The target is the flagellar assembly factor FliW from Sulfurimonas denitrificans.

Target sequence: MKFDVCVPILGFENVKEVTLEKIDDAFMRMESSNDEHISFTLINPFALREYDFEIPDATQKLLEIDEKSNILILNIAIIQTPVEDTVVNFIGPMIFNTDNNKAAQLVLSESTKYGVAEKISLYLKK

Starting nanobody, numbered sequentially along the chain: QLQLVESGGGLVQPGGSLRLSCEASGFDFKYLQDGWYRQAPGKQRELVAFIYNDDFTFYADSVKGRFTISRDNAKNTVYLQMNSLRPEDTAIYYCAAEAFRGLRVTNYWGKGTPVTVSS

A model of the two together, with the target as the first chain:
Amino acid sequence: MKFDVCVPILGFENVKEVTLEKIDDAFMRMESSNDEHISFTLINPFALREYDFEIPDATQKLLEIDEKSNILILNIAIIQTPVEDTVVNFIGPMIFNTDNNKAAQLVLSESTKYGVAEKISLYLKK
Amino acid sequence: QLQLVESGGGLVQPGGSLRLSCEASGFDFKYLQDGWYRQAPGKQRELVAFIYNDDFTFYADSVKGRFTISRDNAKNTVYLQMNSLRPEDTAIYYCAAEAFRGLRVTNYWGKGTPVTVSS
Repeated sequence: MKFDVCVPILGFENVKEVTLEKIDDAFMRMESSNDEHISFTLINPFALREYDFEIPDATQKLLEIDEKSNILILNIAIIQTPVEDTVVNFIGPMIFNTDNNKAAQLVLSESTKYGVAEKISLYLKK
Repeated sequence: QLQLVESGGGLVQPGGSLRLSCEASGFDFKYLQDGWYRQAPGKQRELVAFIYNDDFTFYADSVKGRFTISRDNAKNTVYLQMNSLRPEDTAIYYCAAEAFRGLRVTNYWGKGTPVTVSS
């Protein structure tokens, strides 16, 4: 799947177009179409922990989303060895509108609830 | 308020089949993604399968070709058809859903349904 980045990824503002594909059981890959050396590993944050947030009106307008839209939420992960030490950025979810192929990074304003590098091993047990 | 209720678990012999159901109840809202997870005693919870937009499905390698996830949007129900069951499939199976309602994205979990595969 190919997406236009309408709200930049923090620190990667030159990435304007990405492709999204499955890697394996838990992870997806997001690759820049315009710089093949830039890629991100993504994970479904809702599978890891309790997670909720508002999508601000400005982000909704840029993504062209409403309550009927098909959106996909994935968060950037930094893979570690062993994989249980992998860290996830819960402050900066990626939002993909799969109806119109627009993507955005949302930076959450209430960062005290969530960390930028949280180990997944803290959330996998129950 | 959204509730997820799993059903269809039980005791089955190796090679048998079960169909799990997860029914959502509450006010109408958009489901973004539905998934089945499982946790065996002494193990971490793992993703089994998920479905997004009725067309995009994912399966853990351990269940590919044996399990099928599907969704009936008219009934707000997601299913897991489990075929060729093995003792290692023994676990509590949990349904989870991501809901988009108003300006919010939130996740919900069911309480689980036990599945035991043994002779």

All structures and outcomes described here were predicted by computation, and none was measured in an experiment.

The first candidate made the substitution R101N in the binder's CDR3. The starting design could not be placed reliably on FliW, so Arg101 had no contacts to describe. Predicted binding was far stronger, and this candidate became the working design. The nanobody now had a defined position, although Asn101 only grazed target Glu67. So slight a contact does not explain the gain, and removing the long, charged arginine may have mattered more than adding asparagine.

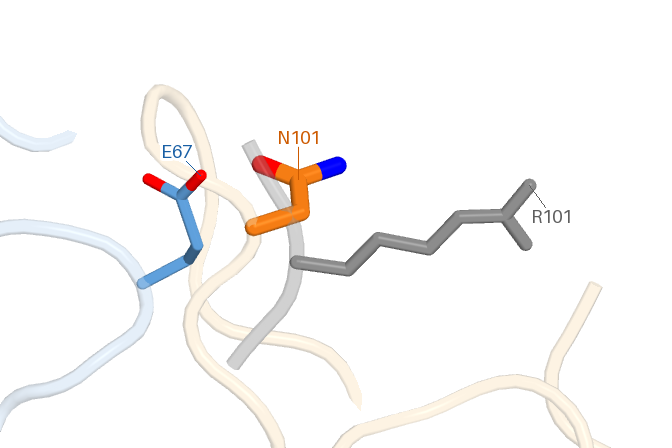
R101N is shown near target Glu67, with old side chains in gray, new ones in orange and target residues in blue throughout the close-ups. Throughout, dashed lines are the polar contacts of just the one model drawn; the text follows the consensus of the predictions, so the two can differ.

Next came F58M, L103R and V105L together. In CDR2, Phe58 lay against target Met28. In CDR3, Leu103 touched target Glu54, while Val105 sat among target Phe46, Phe53, Ile55 and Ile73. The modelled interaction probably got weaker, and the working design was kept. The binder shifted, bringing Met58 against target Ala26 and Ala47. Positions 103 and 105 kept their backbone hydrogen bonds to target Ile55 and Phe53, respectively, but Arg103 lost the Glu54 contact and Leu105 no longer touched Ile55. Leucine may fit this hydrophobic patch less well than valine, though its effect was not isolated.

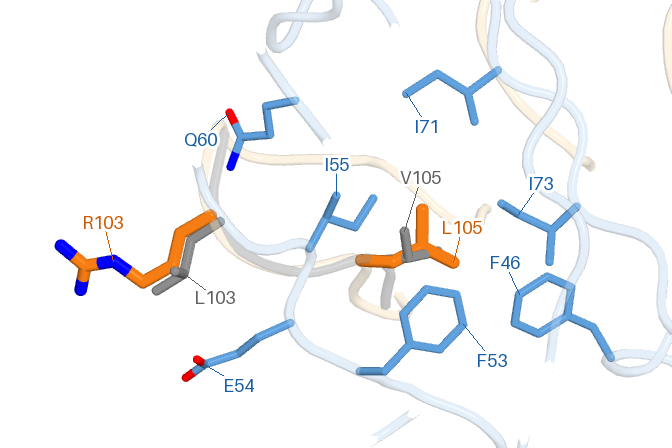
V105L and L103R are shown with target Phe46, Phe53, Glu54, Ile55 and Ile73.

F29P replaced a CDR1 phenylalanine that had no consistent contact with the target. The calculation probably disfavored it, so it was not kept. Pro29 also found no lasting partner, although binder Tyr31 gained a backbone hydrogen bond to target Asn70 and binder Gln33 engaged target Ile73. These contacts do not account for a loss; proline may have restricted the shape of the loop.

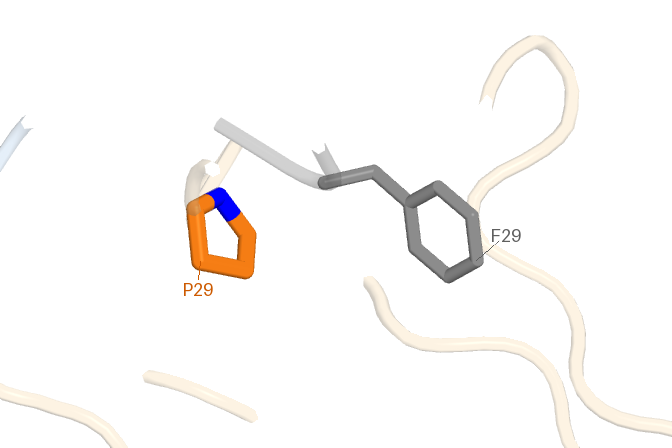
F29P is shown with no target residue near enough to be drawn.

Y31D, F56K and R104M changed all three binding loops. Tyr31 had rested on target Lys68 and Ser69, and Phe56 on target Met1 and Met28. Arg104 had formed a salt bridge with target Asp52 and touched Phe53 and Glu54, though it also lay near the target's positive Lys113. Predicted binding was far weaker, and the candidate was dropped. No reliable bound arrangement remained. Removing two aromatic surfaces and a salt bridge at once plausibly cost too much, but the blame cannot be divided.

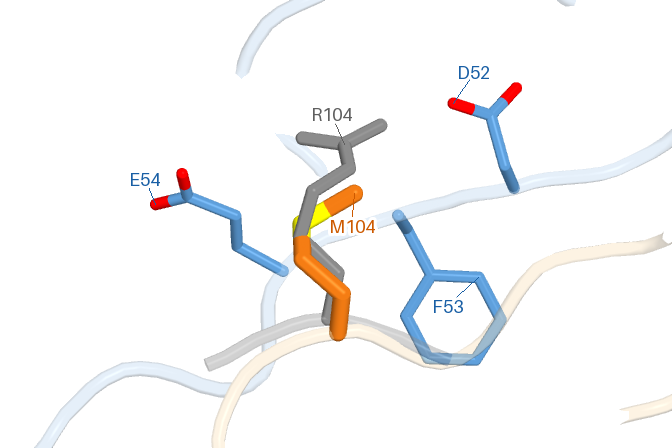
R104M is shown with target Asp52, Phe53 and Glu54.

The following candidate combined Y31F, E98F and N107S. Tyr31 lay against target Lys68 and Ser69, while Glu98 and Asn107 both touched target Phe46. The set was predicted to boost binding, and all three substitutions joined R101N in the working design. Phe98 now met Phe46, Phe31 had no persistent contact, and Ser107 just brushed target Asp52. Binder Lys30 and Thr106 gained hydrogen bonds to target Asn70 and Asp52, respectively. An aromatic ring is generally a better neighbor for phenylalanine than a carboxylate, which is costly to remove from water. That makes E98F a plausible contributor, although it was never tested alone.

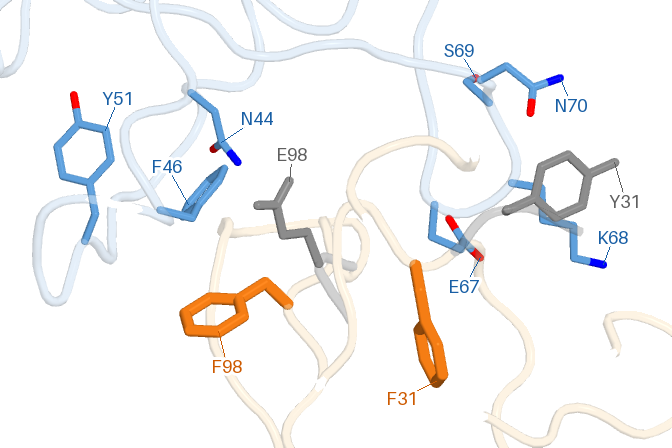
E98F and Y31F are shown with target residues including Asn44, Phe46, Lys68 and Ser69.

K30H, N101Y and L103G were then tried together. Lys30 touched target Lys68 and hydrogen-bonded to Asn70 and the Glu67 backbone. Asn101 skimmed target Glu67, and Leu103 leaned on target Glu54. Predicted binding was about the same, so the working design stood. His30 kept the Lys68 and Asn70 contacts and bonded to the target's Ser69 backbone in place of Glu67. Tyr101 lay more fully against Glu67, while Gly103 gave up Glu54 but retained the backbone bond to target Ile55. Gains and losses may have cancelled.

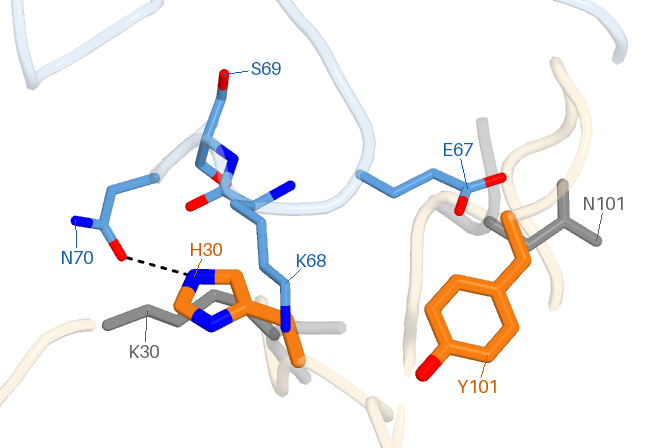
K30H and N101Y are shown with target Glu67, Lys68, Ser69 and Asn70.

D28I, L32P and Q33L all fell in CDR1. Asp28 had made a salt bridge with target Lys68, Leu32 had nestled against target Phe46, Ile71 and Ile73, and Gln33 had hydrogen-bonded to target Asn44. The calculation strongly disfavored this candidate, and it was discarded. The binder could no longer be positioned with confidence. Losing a charge pair, a hydrophobic contact and a hydrogen bond could explain this, and proline may also have distorted the backbone.

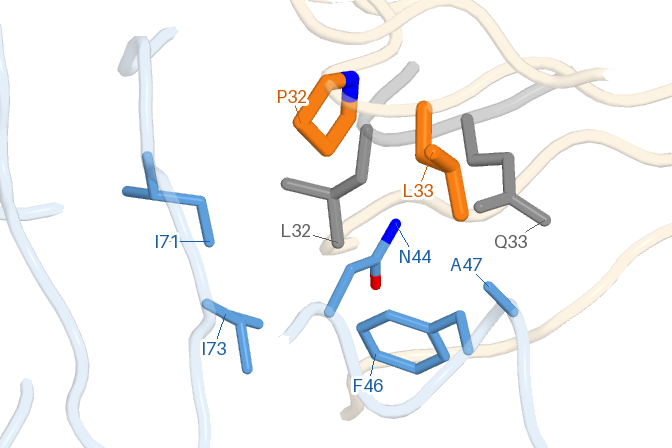
Q33L and L32P are shown with target Asn44, Phe46, Ala47, Ile71 and Ile73.

Another candidate grouped F29P with K30H and L103G. In the working design Phe29 now touched target Glu67, Lys30 engaged target Glu67, Lys68 and Asn70, and Leu103 contacted target Glu54. The modelled interaction got weaker, and nothing was carried forward. Pro29 lost the Glu67 contact, while His30 and Gly103 behaved much as before. Since F29P alone had probably been unfavorable, proline is a reasonable suspect. However, this candidate also lacked the Tyr101 present in the earlier neutral combination.

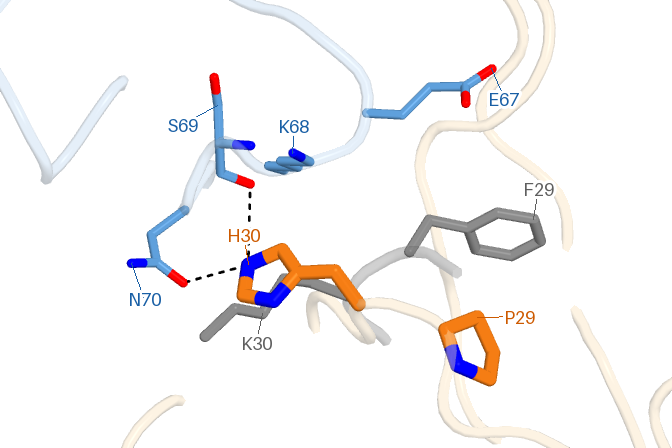
K30H and F29P are shown with target Glu67, Lys68, Ser69 and Asn70.

N53S shortened a CDR2 residue that rested against target Leu72. It was predicted to diminish binding, so Asn53 stayed. Ser53 made no consistent contact, and elsewhere binder Thr106 lost its hydrogen bond to target Asp52. Serine was probably too short to reach Leu72, a reminder that polar side chains can contribute through shape as well as hydrogen bonding.

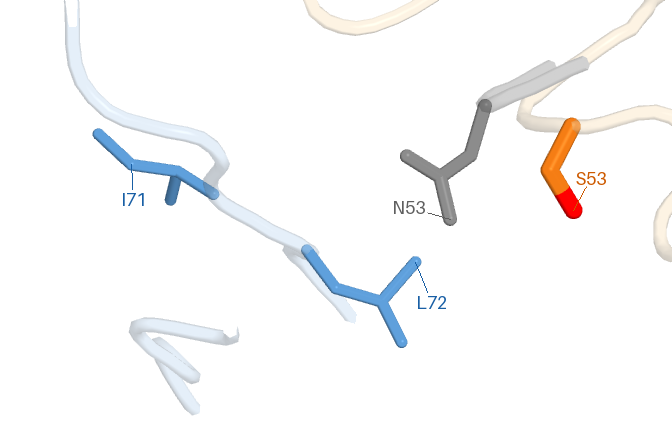
N53S is shown with target Ile71 and Leu72.

Q33L was then tested alone, replacing the glutamine that hydrogen-bonded to target Asn44. Predicted binding was weaker, and the substitution was rejected. Leu33 settled against target Phe46, and new contacts appeared elsewhere, including a salt bridge from binder Glu46 to target Lys126. These apparently did not make up for the lost amide. Even beside a hydrophobic patch, this position seems to benefit from a side chain that can hydrogen-bond.

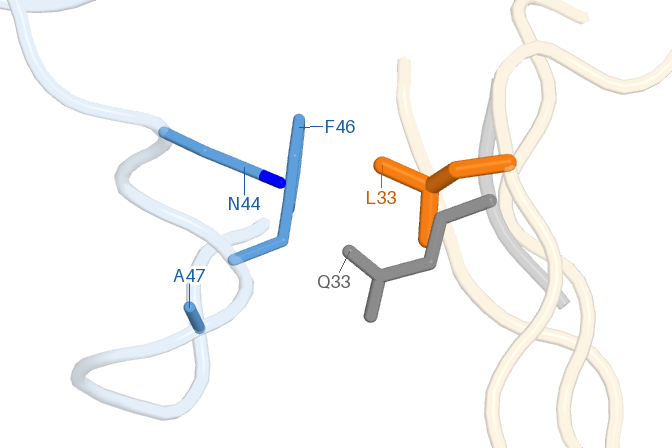
Q33L is shown with target Asn44, Phe46 and Ala47.

The next set was L32T, Y52S and F100R. Leu32 contacted target Phe46, Ile71 and Ile73. Tyr52 lay against target Asn44, Phe46 and Leu72 and bonded to the Ile73 backbone, while Phe100 sat among target Ile55, Gln60, Ile65, Asp66, Glu67 and Ile71. The modelled interaction became far weaker, leaving the working design unchanged. No dependable complex emerged. Each substitution put a polar or charged group where a hydrophobic or aromatic one had covered nonpolar target surface, so together they probably dismantled the core of the interface.

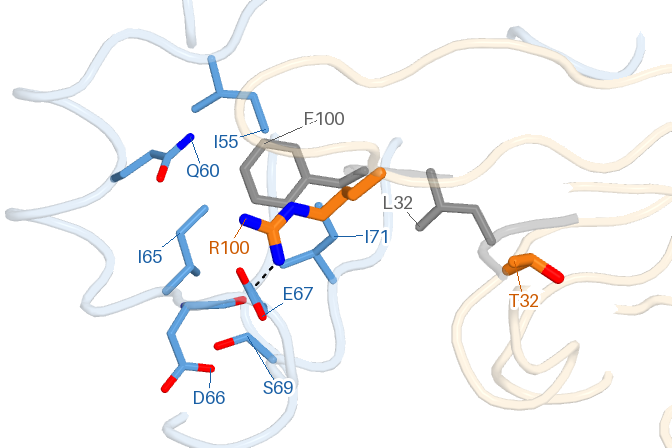
F100R and L32T are shown with target residues including Ile55, Gln60, Ile65 and Ile71.

Q33L reappeared alongside F100Y and L103G. Gln33 bonded to target Asn44, Phe100 occupied the site lined by target Ile55, Ile65 and Ile71, and Leu103 touched target Glu54. This combination was predicted to diminish binding greatly and was set aside. Tyr100 stayed in the site and hydrogen-bonded to target Gln60, but binder Gly102 lost its own bond to that residue. Leu33 again met target Phe46, and Gly103 kept its backbone bond. The loss was larger than for Q33L alone, perhaps because a hydroxyl is costly among isoleucines, though F100Y was not isolated.

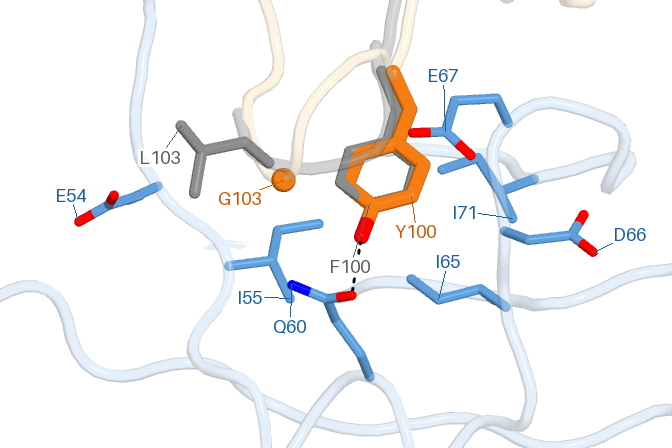
F100Y and L103G are shown with target residues including Glu54, Ile55, Gln60, Ile65 and Ile71.

F100W, L103N and V105W were confined to CDR3. Phe100 sat among the same isoleucines, Leu103 paired its backbone with target Ile55, and Val105 paired with target Phe53 while touching Phe46, Ile55 and Ile73. Predicted binding was much weaker, and the candidate was not adopted. The binder shifted: Trp105 took over the backbone pairing with Ile55, the Asn103 backbone bonded to target Gln60, and Trp100 lost the isoleucine contacts. The two tryptophans were likely too bulky to preserve the loop's alignment along the target.

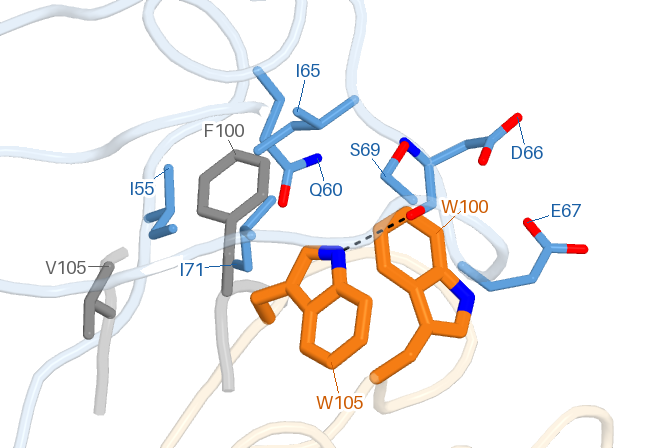
V105W and F100W are shown near target Ile55, Gln60, Glu67 and Ile71, with the old binder overlaid on the new pose.

F58D was next combined with N101Y and L103G. By this point Phe58 had no stable target contact, Asn101 only grazed target Glu67, and Leu103 still touched target Glu54. The calculation favored this candidate, and it became the working design. Asp58 formed a salt bridge with target Lys22, bonded to the Ala26 backbone and lay against Asp25 despite their shared charge. Tyr101 rested on Glu67, and Gly103 kept the backbone bond to target Ile55. N101Y and L103G had been neutral in the company of K30H, which suggests that the new polar contacts at position 58 helped. The comparison is imperfect, because K30H could have masked a benefit from the other two.

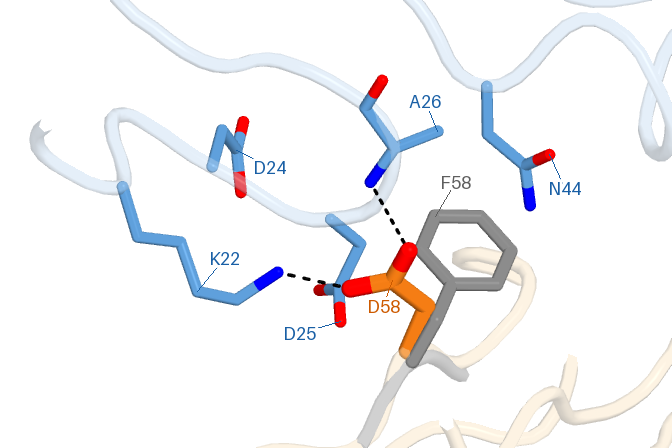
F58D is shown near target Lys22, Asp24, Asp25, Ala26 and Asn44, with the old binder overlaid on the new pose.

Q33L, D58S and T106S followed. Gln33 now bonded to the backbone of target Ile71, Asp58 paired with target Lys22, and Thr106 lightly touched target Asp52. The modelled interaction got weaker, so none was retained. The binder shifted, with Leu33 only skimming target Asn44 and Phe46. Ser58 bonded to the target's Asp25 backbone but could not replace the salt bridge, and Ser106 remained marginal. Since Q33L had been unfavorable alone, this result cannot show how much the salt bridge was worth.

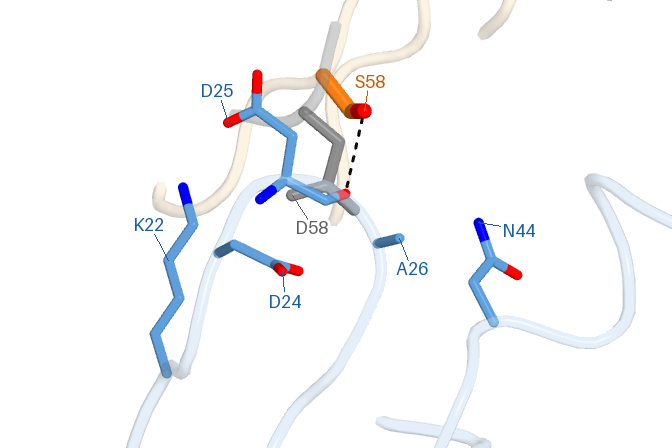
D58S is shown with target Lys22, Asp24, Asp25, Ala26 and Asn44.

F31E put a negative charge where the binder's Phe31 now lay against target Lys68. It was predicted to diminish binding sharply, and Phe31 stayed. Glu31 formed no salt bridge with Lys68 and instead hydrogen-bonded to target Thr98 and, through its backbone, Asn70. Farther away, binder Tyr52 lost its contacts with target Asn44, and binder Asp58 lost its salt bridge to target Lys22. The substitution may therefore have unsettled CDR2 as well as its own loop.

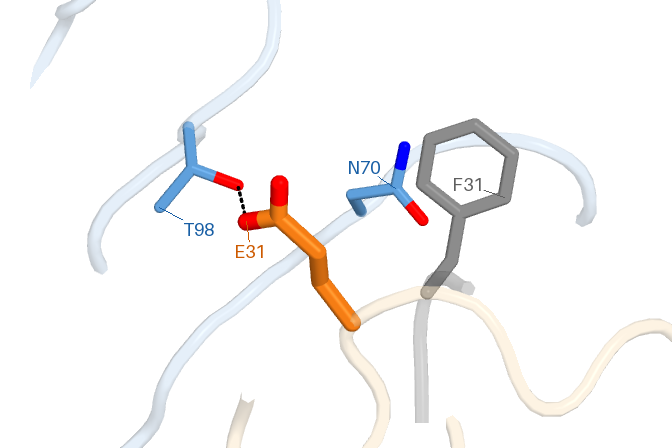
F31E is shown near target Asn70 and Thr98, with the old binder overlaid on the new pose.

G102H added a side chain to a CDR3 glycine whose backbone bonded to target Glu67. Predicted binding was essentially unchanged, and the working design kept glycine. His102 preserved the same bond, which requires no particular side chain and probably explains the tolerance. Target Asp52 lost its salt bridge with binder Arg104 but gained a hydrogen bond from binder Thr106.

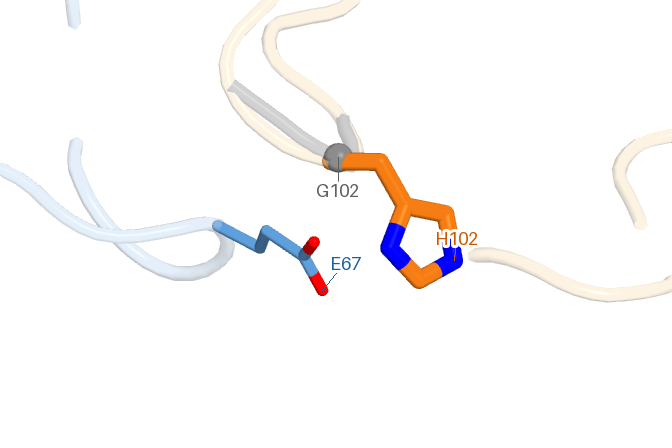
G102H is shown with target Glu67.

Q33G, F56S and D58A each reduced the size of a residue. Gln33 had bonded to the target's Ile71 backbone, Phe56 had covered target Lys22 and Met28, and Asp58 had engaged target Lys22, Asp25 and Ala26. The calculation disfavored the set, and it was not kept. Gly33 and Ser56 had no lasting contacts, and Ala58 retained only its contact with Asp25. The lost polar bonds and aromatic surface offer a likely explanation, though their shares are unknown.

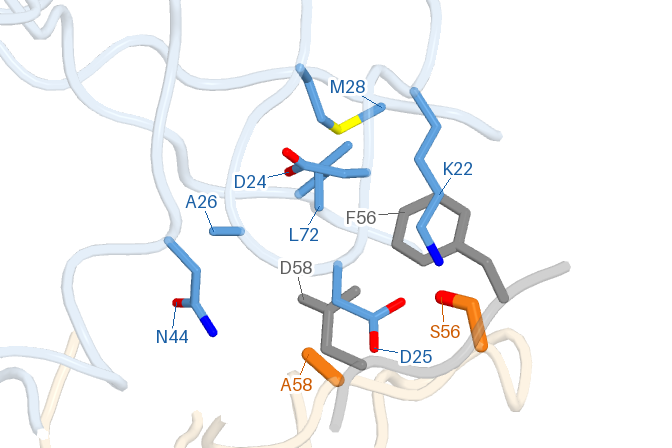
D58A and F56S are shown with target residues including Lys22, Asp25, Ala26 and Met28.

The best design overall was the one formed when F58D, N101Y and L103G were accepted. It differed from the start by Y31F, F58D, E98F, R101Y, L103G and N107S, and had a confidently modelled interface and far stronger predicted binding.

Final sequence: QLQLVESGGGLVQPGGSLRLSCEASGFDFKFLQDGWYRQAPGKQRELVAFIYNDDFTDYADSVKGRFTISRDNAKNTVYLQMNSLRPEDTAIYYCAAFAFYGGRVTSYWGKGTPVTVSS

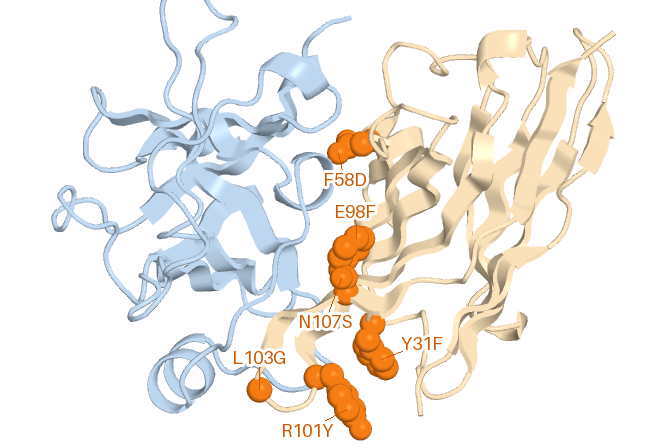
The whole final complex is shown with the target in pale blue, the binder in pale orange and the side chains that differ from the start as orange spheres.

The predictions favor a binder that covers FliW's hydrophobic surface with well-fitted nonpolar side chains. In CDR3, these were Phe98 against target Phe46, Phe100 among target Ile55, Ile65 and Ile71, and the compact Val105 against target Phe46, Phe53, Ile55 and Ile73. Backbone bonds from binder positions 103 and 105 aligned the loop with the target, while Arg104 paired with target Asp52. Position 102 tolerated histidine, position 103 could be leucine or glycine, and designs with asparagine or tyrosine at 101 fared far better than the start with arginine.

Around this core, the predictions favor an aromatic residue at binder position 31, a hydrogen-bonding glutamine at 33, and asparagine over serine at 53. They also support keeping Leu32, Tyr52 and Phe56 and placing Asp58 beside target Lys22, although that evidence came from combined substitutions. They argue against acidic residues at 31, leucine at 33 and probably proline in CDR1, and against combinations that make the hydrophobic core more polar or crowd positions 100 and 105 with larger side chains.